# Refining a minibinder against a Bacillaceae response regulator

The starting design is an 88-residue minibinder that rests helices 1 and 4 against a mostly helical surface of its target, a response regulator transcription factor from Bacillaceae.

Target: MNNITKTESEIIELIAKEKSNIEIAEQLGYSQRAIEYHIAKIRKKLNVRTRVGIIVKAFKKELI

Starting design: SKEDEIAEFIPEFLDQLEDELEEGLTPDEVKAKFLKIVKKAAKDPEVIKGVEKAADVIVAAMKEHGPEEVLEHQSGRVFDAAMAAALQ

Predicted complex (target, then binder):
């Protein structure tokens, strides 16, 4: 499964706004552990190793 | 820790659900398969019990809202609810 879910898209947008995991958790109302899980899933789906890589790939795929 | 072990299994179950529901299995069928794996992999009965409670919450959410709604829009909320149930 390579589709980015709505939850994942929301997290990607917040990463692009330079939010930390703590800030993302607070804004979305989730635990930090849930955010960590989603970011790890996003990295796998986008085949990138880093937080910066998420943004570069998301921009190229027109997700942001 | 027991919390950490349980938290390692929840992402695996969600990933398995995402894959196997597309292949036509029901949430209950995926849960049954997953719990067999957990019973073999985990040594602590409390971890096994916690993971079963978490899986029940996730399956109930999918029956109430539909798998697509849960996976697309509710996975953060459902992850946290599953963890809360597992630690009770």
């Amino acid at each position: 499964m390579n589709n980015i879910t709505k939850t994942e898209s929301e997290i990607i947008e917040l990463i692009a706004k330079e939010k930390s995991n703590i800030e993302i958790a607070e804004q979305l109302g989730y635990s930090q552990r849930a955010i960590e899980y989603h970011i790890a899933k996003i990295r796998k789906k986008l085949n990138v190793r880093t937080r910066v890589g998420i943004i570069v790939k998301a921009f190229k795929k027109e997700l942001i | 820790s027991k919390e950490d072990e349980i938290a390692e299994f929840i992402p695996e179950f969600l990933d398995q659900l995402e894959d196997e529901l597309e292949e036509g299995l029901t949430p209950d069928e995926v849960k049954a398969k997953f719990l067999k794996i957990v019973k073999k992999a985990a040594k602590d009965p409390e971890v096994i019990k916690g993971v079963e409670k978490a899986a029940d919450v996730i399956v109930a959410a999918m029956k109430e809202h539909g798998p697509e709604e849960v996976l697309e829009h509710q996975s953060g909320r459902v992850f946290d609810a599953a963890m809360a149930a597992a630690l009770q």

On binder helix 1, Asp4, Asp15 and Glu18 form salt bridges with the target's basic Arg33, Lys41 and Lys45, while Pro11 and Leu14 lie against target Tyr37. On helix 4, Glu72 hydrogen-bonds to target Lys6 and Thr7, Ser75 to target His38, and Asp80 to target Ser31. Binder His73 and Phe79 add packing.

All structures and effects described here come from computation, with none measured in the laboratory.

## Trial 1: Ser75Leu and Arg77Ile

Changing Ser75 to leucine and Arg77 to isoleucine, both on helix 4, greatly reduces predicted binding. Leucine cannot keep serine's hydrogen bond to target His38, whereas Arg77 only grazes target Tyr30. The variant has no reliable bound model, and the two effects cannot be separated.

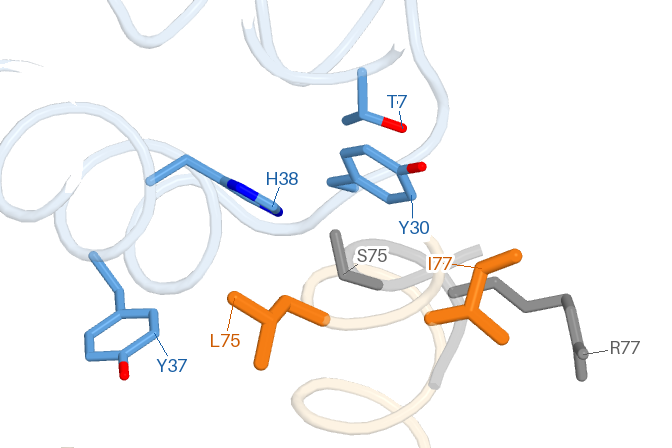
Ser75Leu and Arg77Ile, with old side chains gray, new ones orange, and target Thr7, Tyr30, Tyr37 and His38 blue. These views use one predicted model apiece and draw its polar contacts as dashes; the description keeps to bonds found in a majority of the models.

## Trial 2: Asp4Gln

With Asp4Gln on helix 1, predicted binding falls far below the starting design's. Glutamine is polar but uncharged, so losing the salt bridge to target Arg33 may be why the binder's placement becomes uncertain.

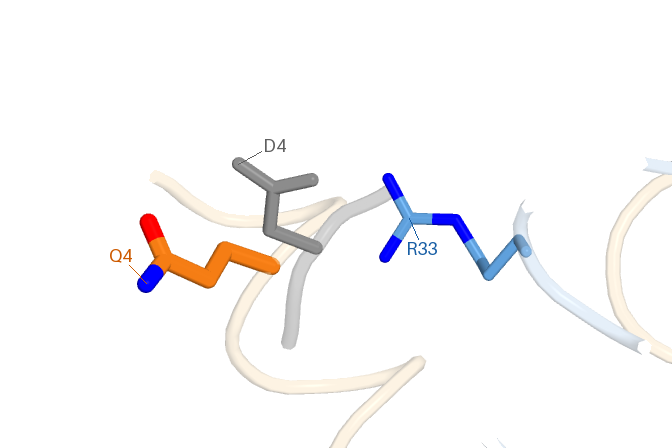
Asp4Gln beside target Arg33.

## Trial 3: Ser75Gly

Ser75Gly reduces predicted binding. Glycine lacks the hydroxyl that bonds to target His38 and also tends to loosen helices. Either could explain why no convincing complex emerges.

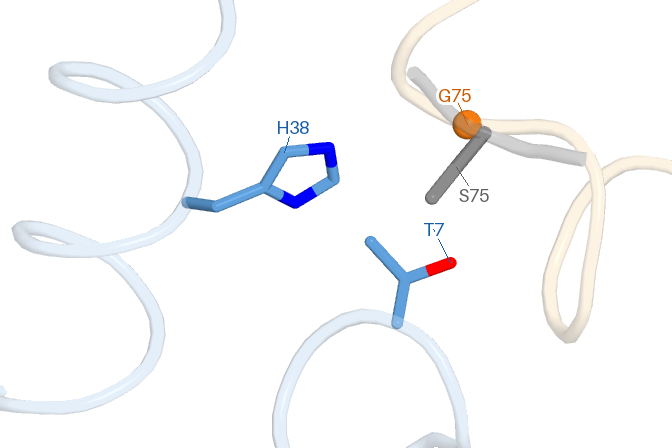
Ser75Gly with target Thr7 and His38.

## Trial 4: His73Glu

Predicted binding is reduced by His73Glu on helix 4. Histidine rests against target Lys6. Although glutamate could in principle pair with lysine, the variant cannot be placed reliably, suggesting that the ring's packing is worth more here than an opposite charge.

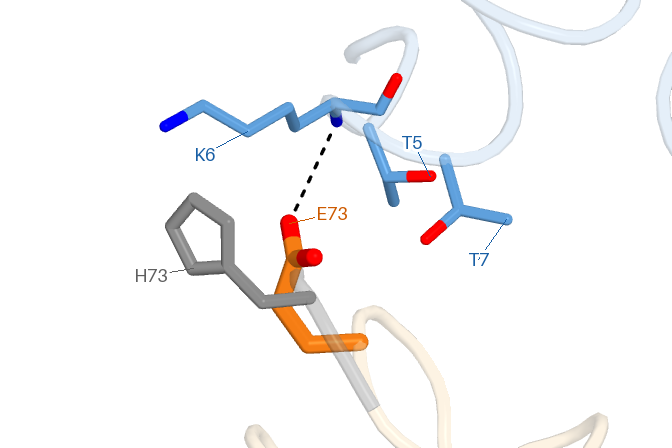
His73Glu near target Thr5, Lys6 and Thr7.

## Trial 5: Asp4Tyr and Phe79Met

Together, Asp4Tyr and Phe79Met sharply reduce predicted binding. The first removes the charge facing target Arg33. The second substitutes a flexible chain for a ring lying across target Arg33, Ala34 and Tyr37. Either loss could account for the poorly defined complex.

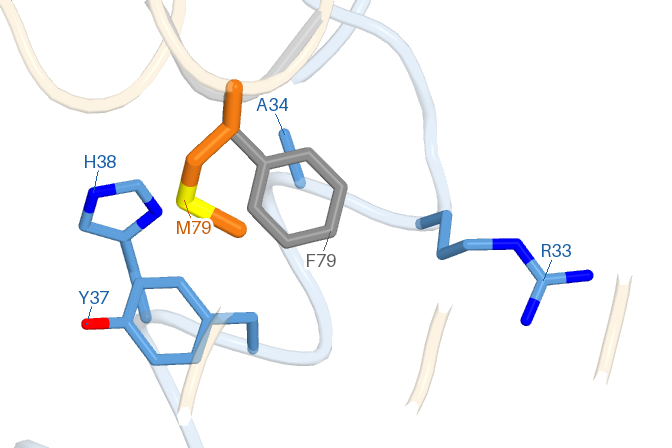
Phe79Met laid onto the earlier pose, with target Arg33, Ala34, Tyr37 and His38.

## Trial 6: Asp4Gln and Gly76Leu

Combining Asp4Gln with Gly76Leu on helix 4 improves predicted binding. Glycine hardly reaches the target, but leucine nestles among target Thr7, Ile11, Tyr30, Ala34, Ile35 and His38, apparently filling a largely hydrophobic pocket. Its neighbors gain packing too: Ser75 against target His38, and Arg77 and Asp80 against target Tyr30.

Gln4 merely brushes target Arg33 and is harmful alone in trial 2, so the credit goes to Leu76. Both changes carry forward in the best design so far.

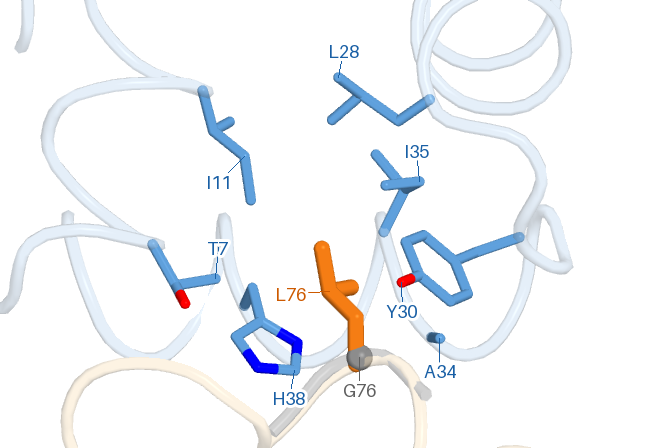
Gly76Leu among target Thr7, Ile11, Leu28, Tyr30, Ala34, Ile35 and His38.

## Trial 7: Leu76Lys

Against that new best, Leu76Lys greatly reduces predicted binding. Lysine would bring a charge to where leucine meets target Ile11, Ala34 and Ile35. Burying it there is probably too costly, and no dependable bound arrangement is found.

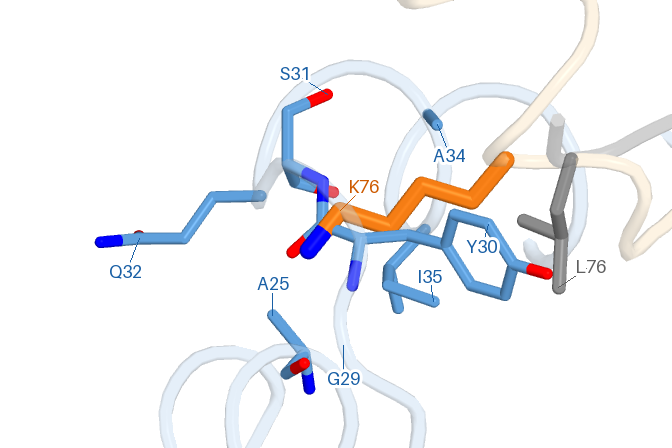
Leu76Lys laid onto the earlier pose, near target Tyr30, Ser31, Ala34 and Ile35.

## Trial 8: Glu18Tyr and Phe79Tyr

Predicted binding drops steeply with Glu18Tyr and Phe79Tyr. Binder position 18 loses the charge that pairs with target Lys41 and Lys45, while the ring beside target Ala34 and Tyr37 gains a hydroxyl to accommodate. Without a trustworthy complex, it is unclear which matters more.

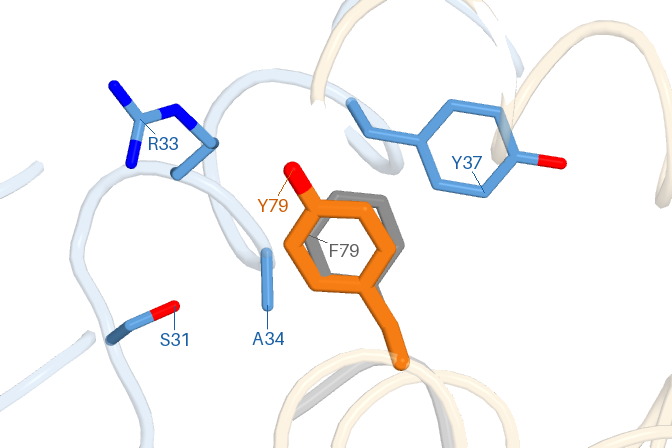
Phe79Tyr laid onto the earlier pose, with target Ser31, Arg33, Ala34 and Tyr37.

## Trial 9: Leu76Gly and Phe79Tyr

Pairing Leu76Gly with Phe79Tyr leaves predicted binding much reduced and the binder's position unresolved. Glycine vacates the pocket, recreating the trial 2 design with an added hydroxyl at position 79. Losing leucine could explain the whole result, so little is learned about tyrosine.

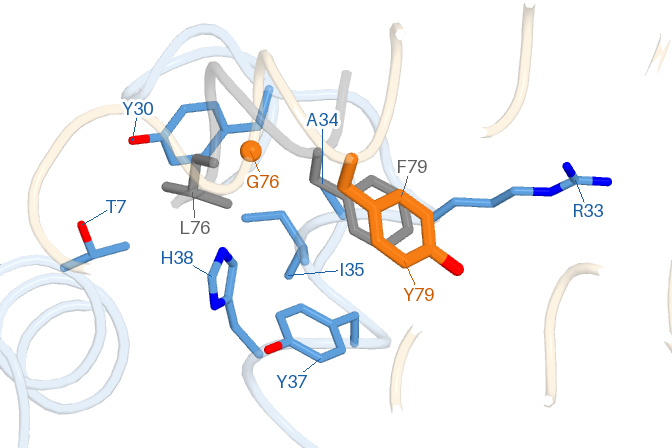
Leu76Gly and Phe79Tyr near target Tyr30, Arg33, Ala34, Tyr37 and His38.

## Trial 10: Arg77Glu and Phe79Asp

A large reduction in predicted binding follows Arg77Glu and Phe79Asp. Acids replace both the arginine lying on target Tyr30 and the ring covering target Ala34 and Tyr37. No clear binding mode remains, plausibly because carboxylates favor water over these surfaces.

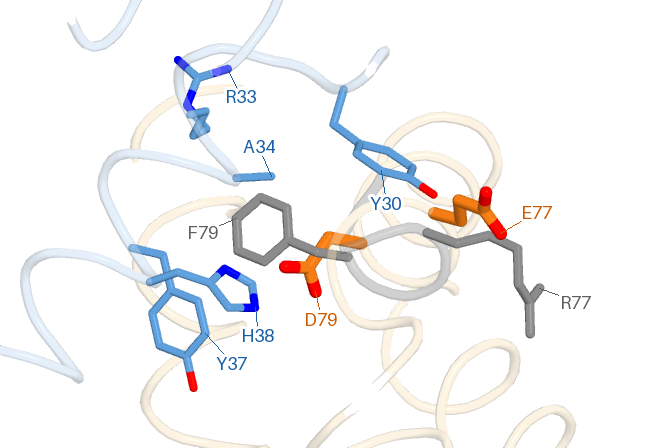
Arg77Glu and Phe79Asp laid onto the earlier pose, near target Tyr30, Arg33, Ala34 and Tyr37.

## Trial 11: Glu3Asp and Leu71Phe

Predicted binding improves with Glu3Asp on helix 1 and Leu71Phe on helix 4, and both are kept. The shorter Asp3 gives up glutamate's salt bridge to target Arg33, and Phe71, like leucine, only skims target Thr5. Binder Met83 now leans on target Arg33, but the contacts do not clearly explain the gain or assign it to either change.

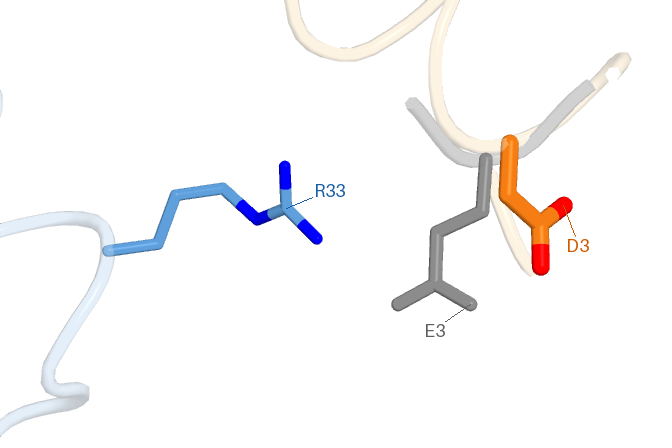
Glu3Asp beside target Arg33.

## Trial 12: Leu76Ser and Arg77Leu

Leu76Ser with Arg77Leu strongly reduces predicted binding relative to the best design so far. Small, polar serine seems ill suited to the pocket, and leucine may not reproduce arginine's packing against target Tyr30. The modelled complex is too uncertain to distinguish these explanations.

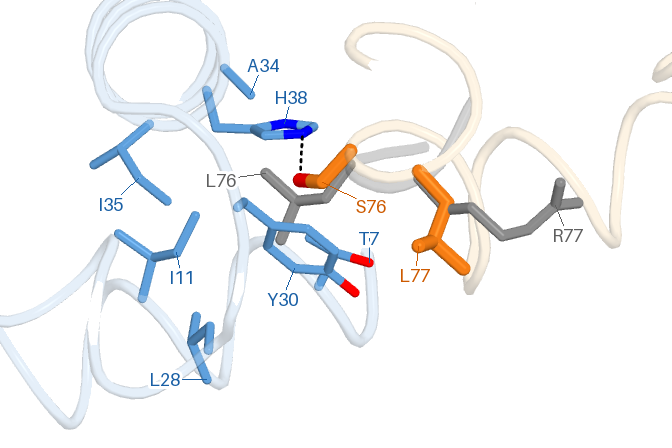
Leu76Ser and Arg77Leu near target Thr7, Ile11, Tyr30, Ala34 and His38.

## Trial 13: Pro11Gly

Pro11Gly on helix 1 greatly improves predicted binding and carries forward. Glycine retains little of proline's contact with target Tyr37, but binder Asp15 now packs against that ring. Binder Gln4 gains a hydrogen bond to target Arg33, while binder Met83 loses its contact there.

Proline lacks a backbone amide hydrogen and often distorts helices, so removing it may let helix 1 settle more favorably.

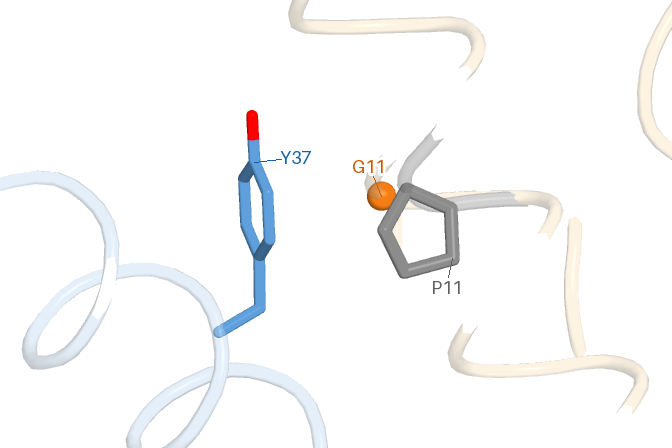
Pro11Gly beside target Tyr37.

## Trial 14: Asp80Gln

When Asp80Gln is made on helix 4, predicted binding falls sharply. Aspartate lies against target Tyr30 and hydrogen-bonds to both the backbone and side chain of target Ser31. Longer, neutral glutamine probably cannot match this fit to the loop, and the variant finds no well-defined position.

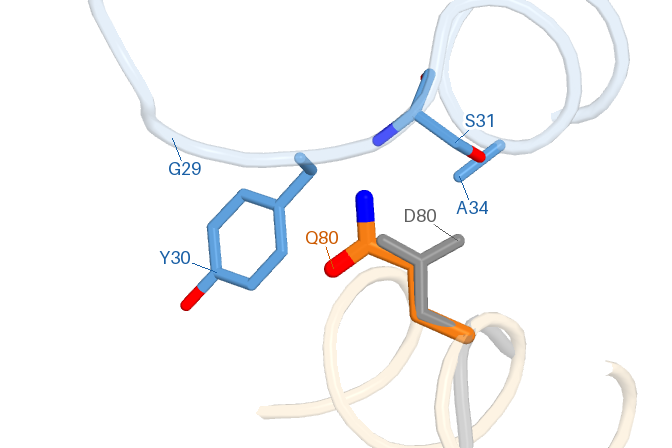
Asp80Gln laid onto the earlier pose, with target Gly29, Tyr30, Ser31 and Ala34.

## Trial 15: Glu18Trp and Leu76Ser

Predicted binding is greatly reduced by Glu18Trp and Leu76Ser. Tryptophan lies against target Thr5, Lys41 and Lys45 but forfeits the salt bridges. Serine hydrogen-bonds to target His38 and still meets target Tyr30, yet abandons most of the pocket. Binder Gln4, Asp15 and Ser75 also lose contacts. The new interactions appear not to repay the losses, though neither change is isolated.

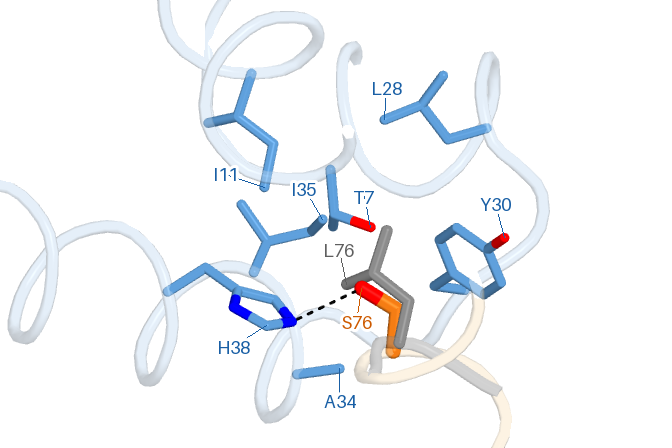
Leu76Ser among target Thr7, Ile11, Tyr30, Ala34 and His38.

## Trial 16: Asp3His

Asp3His leaves predicted binding essentially unchanged, so Asp3 stays. Both residues make only glancing contact with target Arg33, which may explain the tolerance. Binder Leu76 regains contact with target Ile35, without evident benefit.

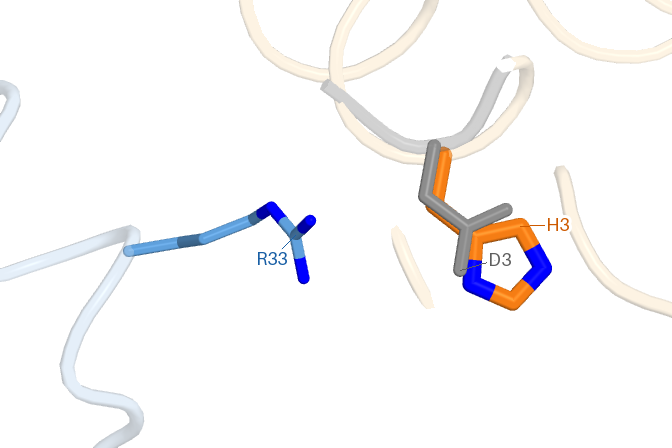
Asp3His beside target Arg33.

## Trial 17: Ser75Pro

With Ser75Pro, predicted binding is greatly reduced. Proline presses against target Thr7 and His38 but loses serine's hydrogen bond. Also lost are the salt bridges from binder Asp15 to target Lys41 and binder Glu18 to target Lys45, and binder Glu72's bond to the target Lys6 backbone.

Proline may distort helix 4 and shift the binder. However, leucine, glycine and proline all lack serine's hydroxyl, suggesting a shared cause.

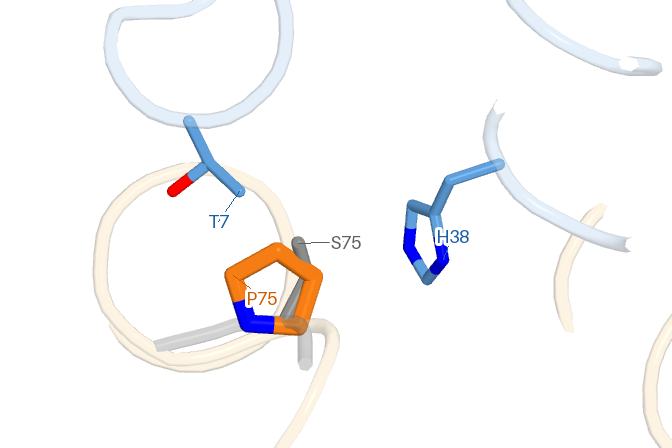
Ser75Pro with target Thr7 and His38.

## What this target wants from a binder

The best design overall comes from trial 13. It carries Glu3Asp, Asp4Gln, Pro11Gly, Leu71Phe and Gly76Leu, and its predicted binding is greatly improved over the start.

Final design: SKDQEIAEFIGEFLDQLEDELEEGLTPDEVKAKFLKIVKKAAKDPEVIKGVEKAADVIVAAMKEHGPEEVFEHQSLRVFDAAMAAALQ

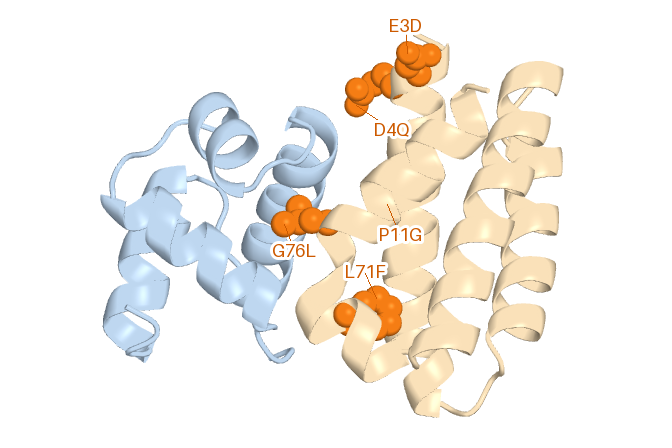
The final complex, with the target pale blue, the binder pale orange and the changed side chains as orange spheres.

On binder helix 4, the predictions favor hydrophobic leucine at position 76, in the pocket lined by target Thr7, Ile11, Tyr30, Ala34 and His38. Around it they favor short hydrogen-bonding side chains, Ser75 for target His38 and Asp80 for target Ser31, plus His73 against target Lys6. Binder Arg77 and Phe79 cover target Tyr30 and Tyr37 respectively, though neither is changed alone, and binder Glu72 provides untested hydrogen bonds.

On helix 1, they favor glycine over proline at position 11. The best model keeps hydrophobic Leu14 on target Tyr37, acidic Asp15 and Glu18 facing target Lys41 and Lys45, and polar Gln4 bonded to target Arg33. Binder position 3 accepts aspartate or histidine.

The predictions argue against tiny or charged residues at binder position 76, replacing Ser75 or Asp80, and removing the charge at position 4 without support elsewhere. Less conclusively, they also disfavor serine at 76 and aromatic residues at 18.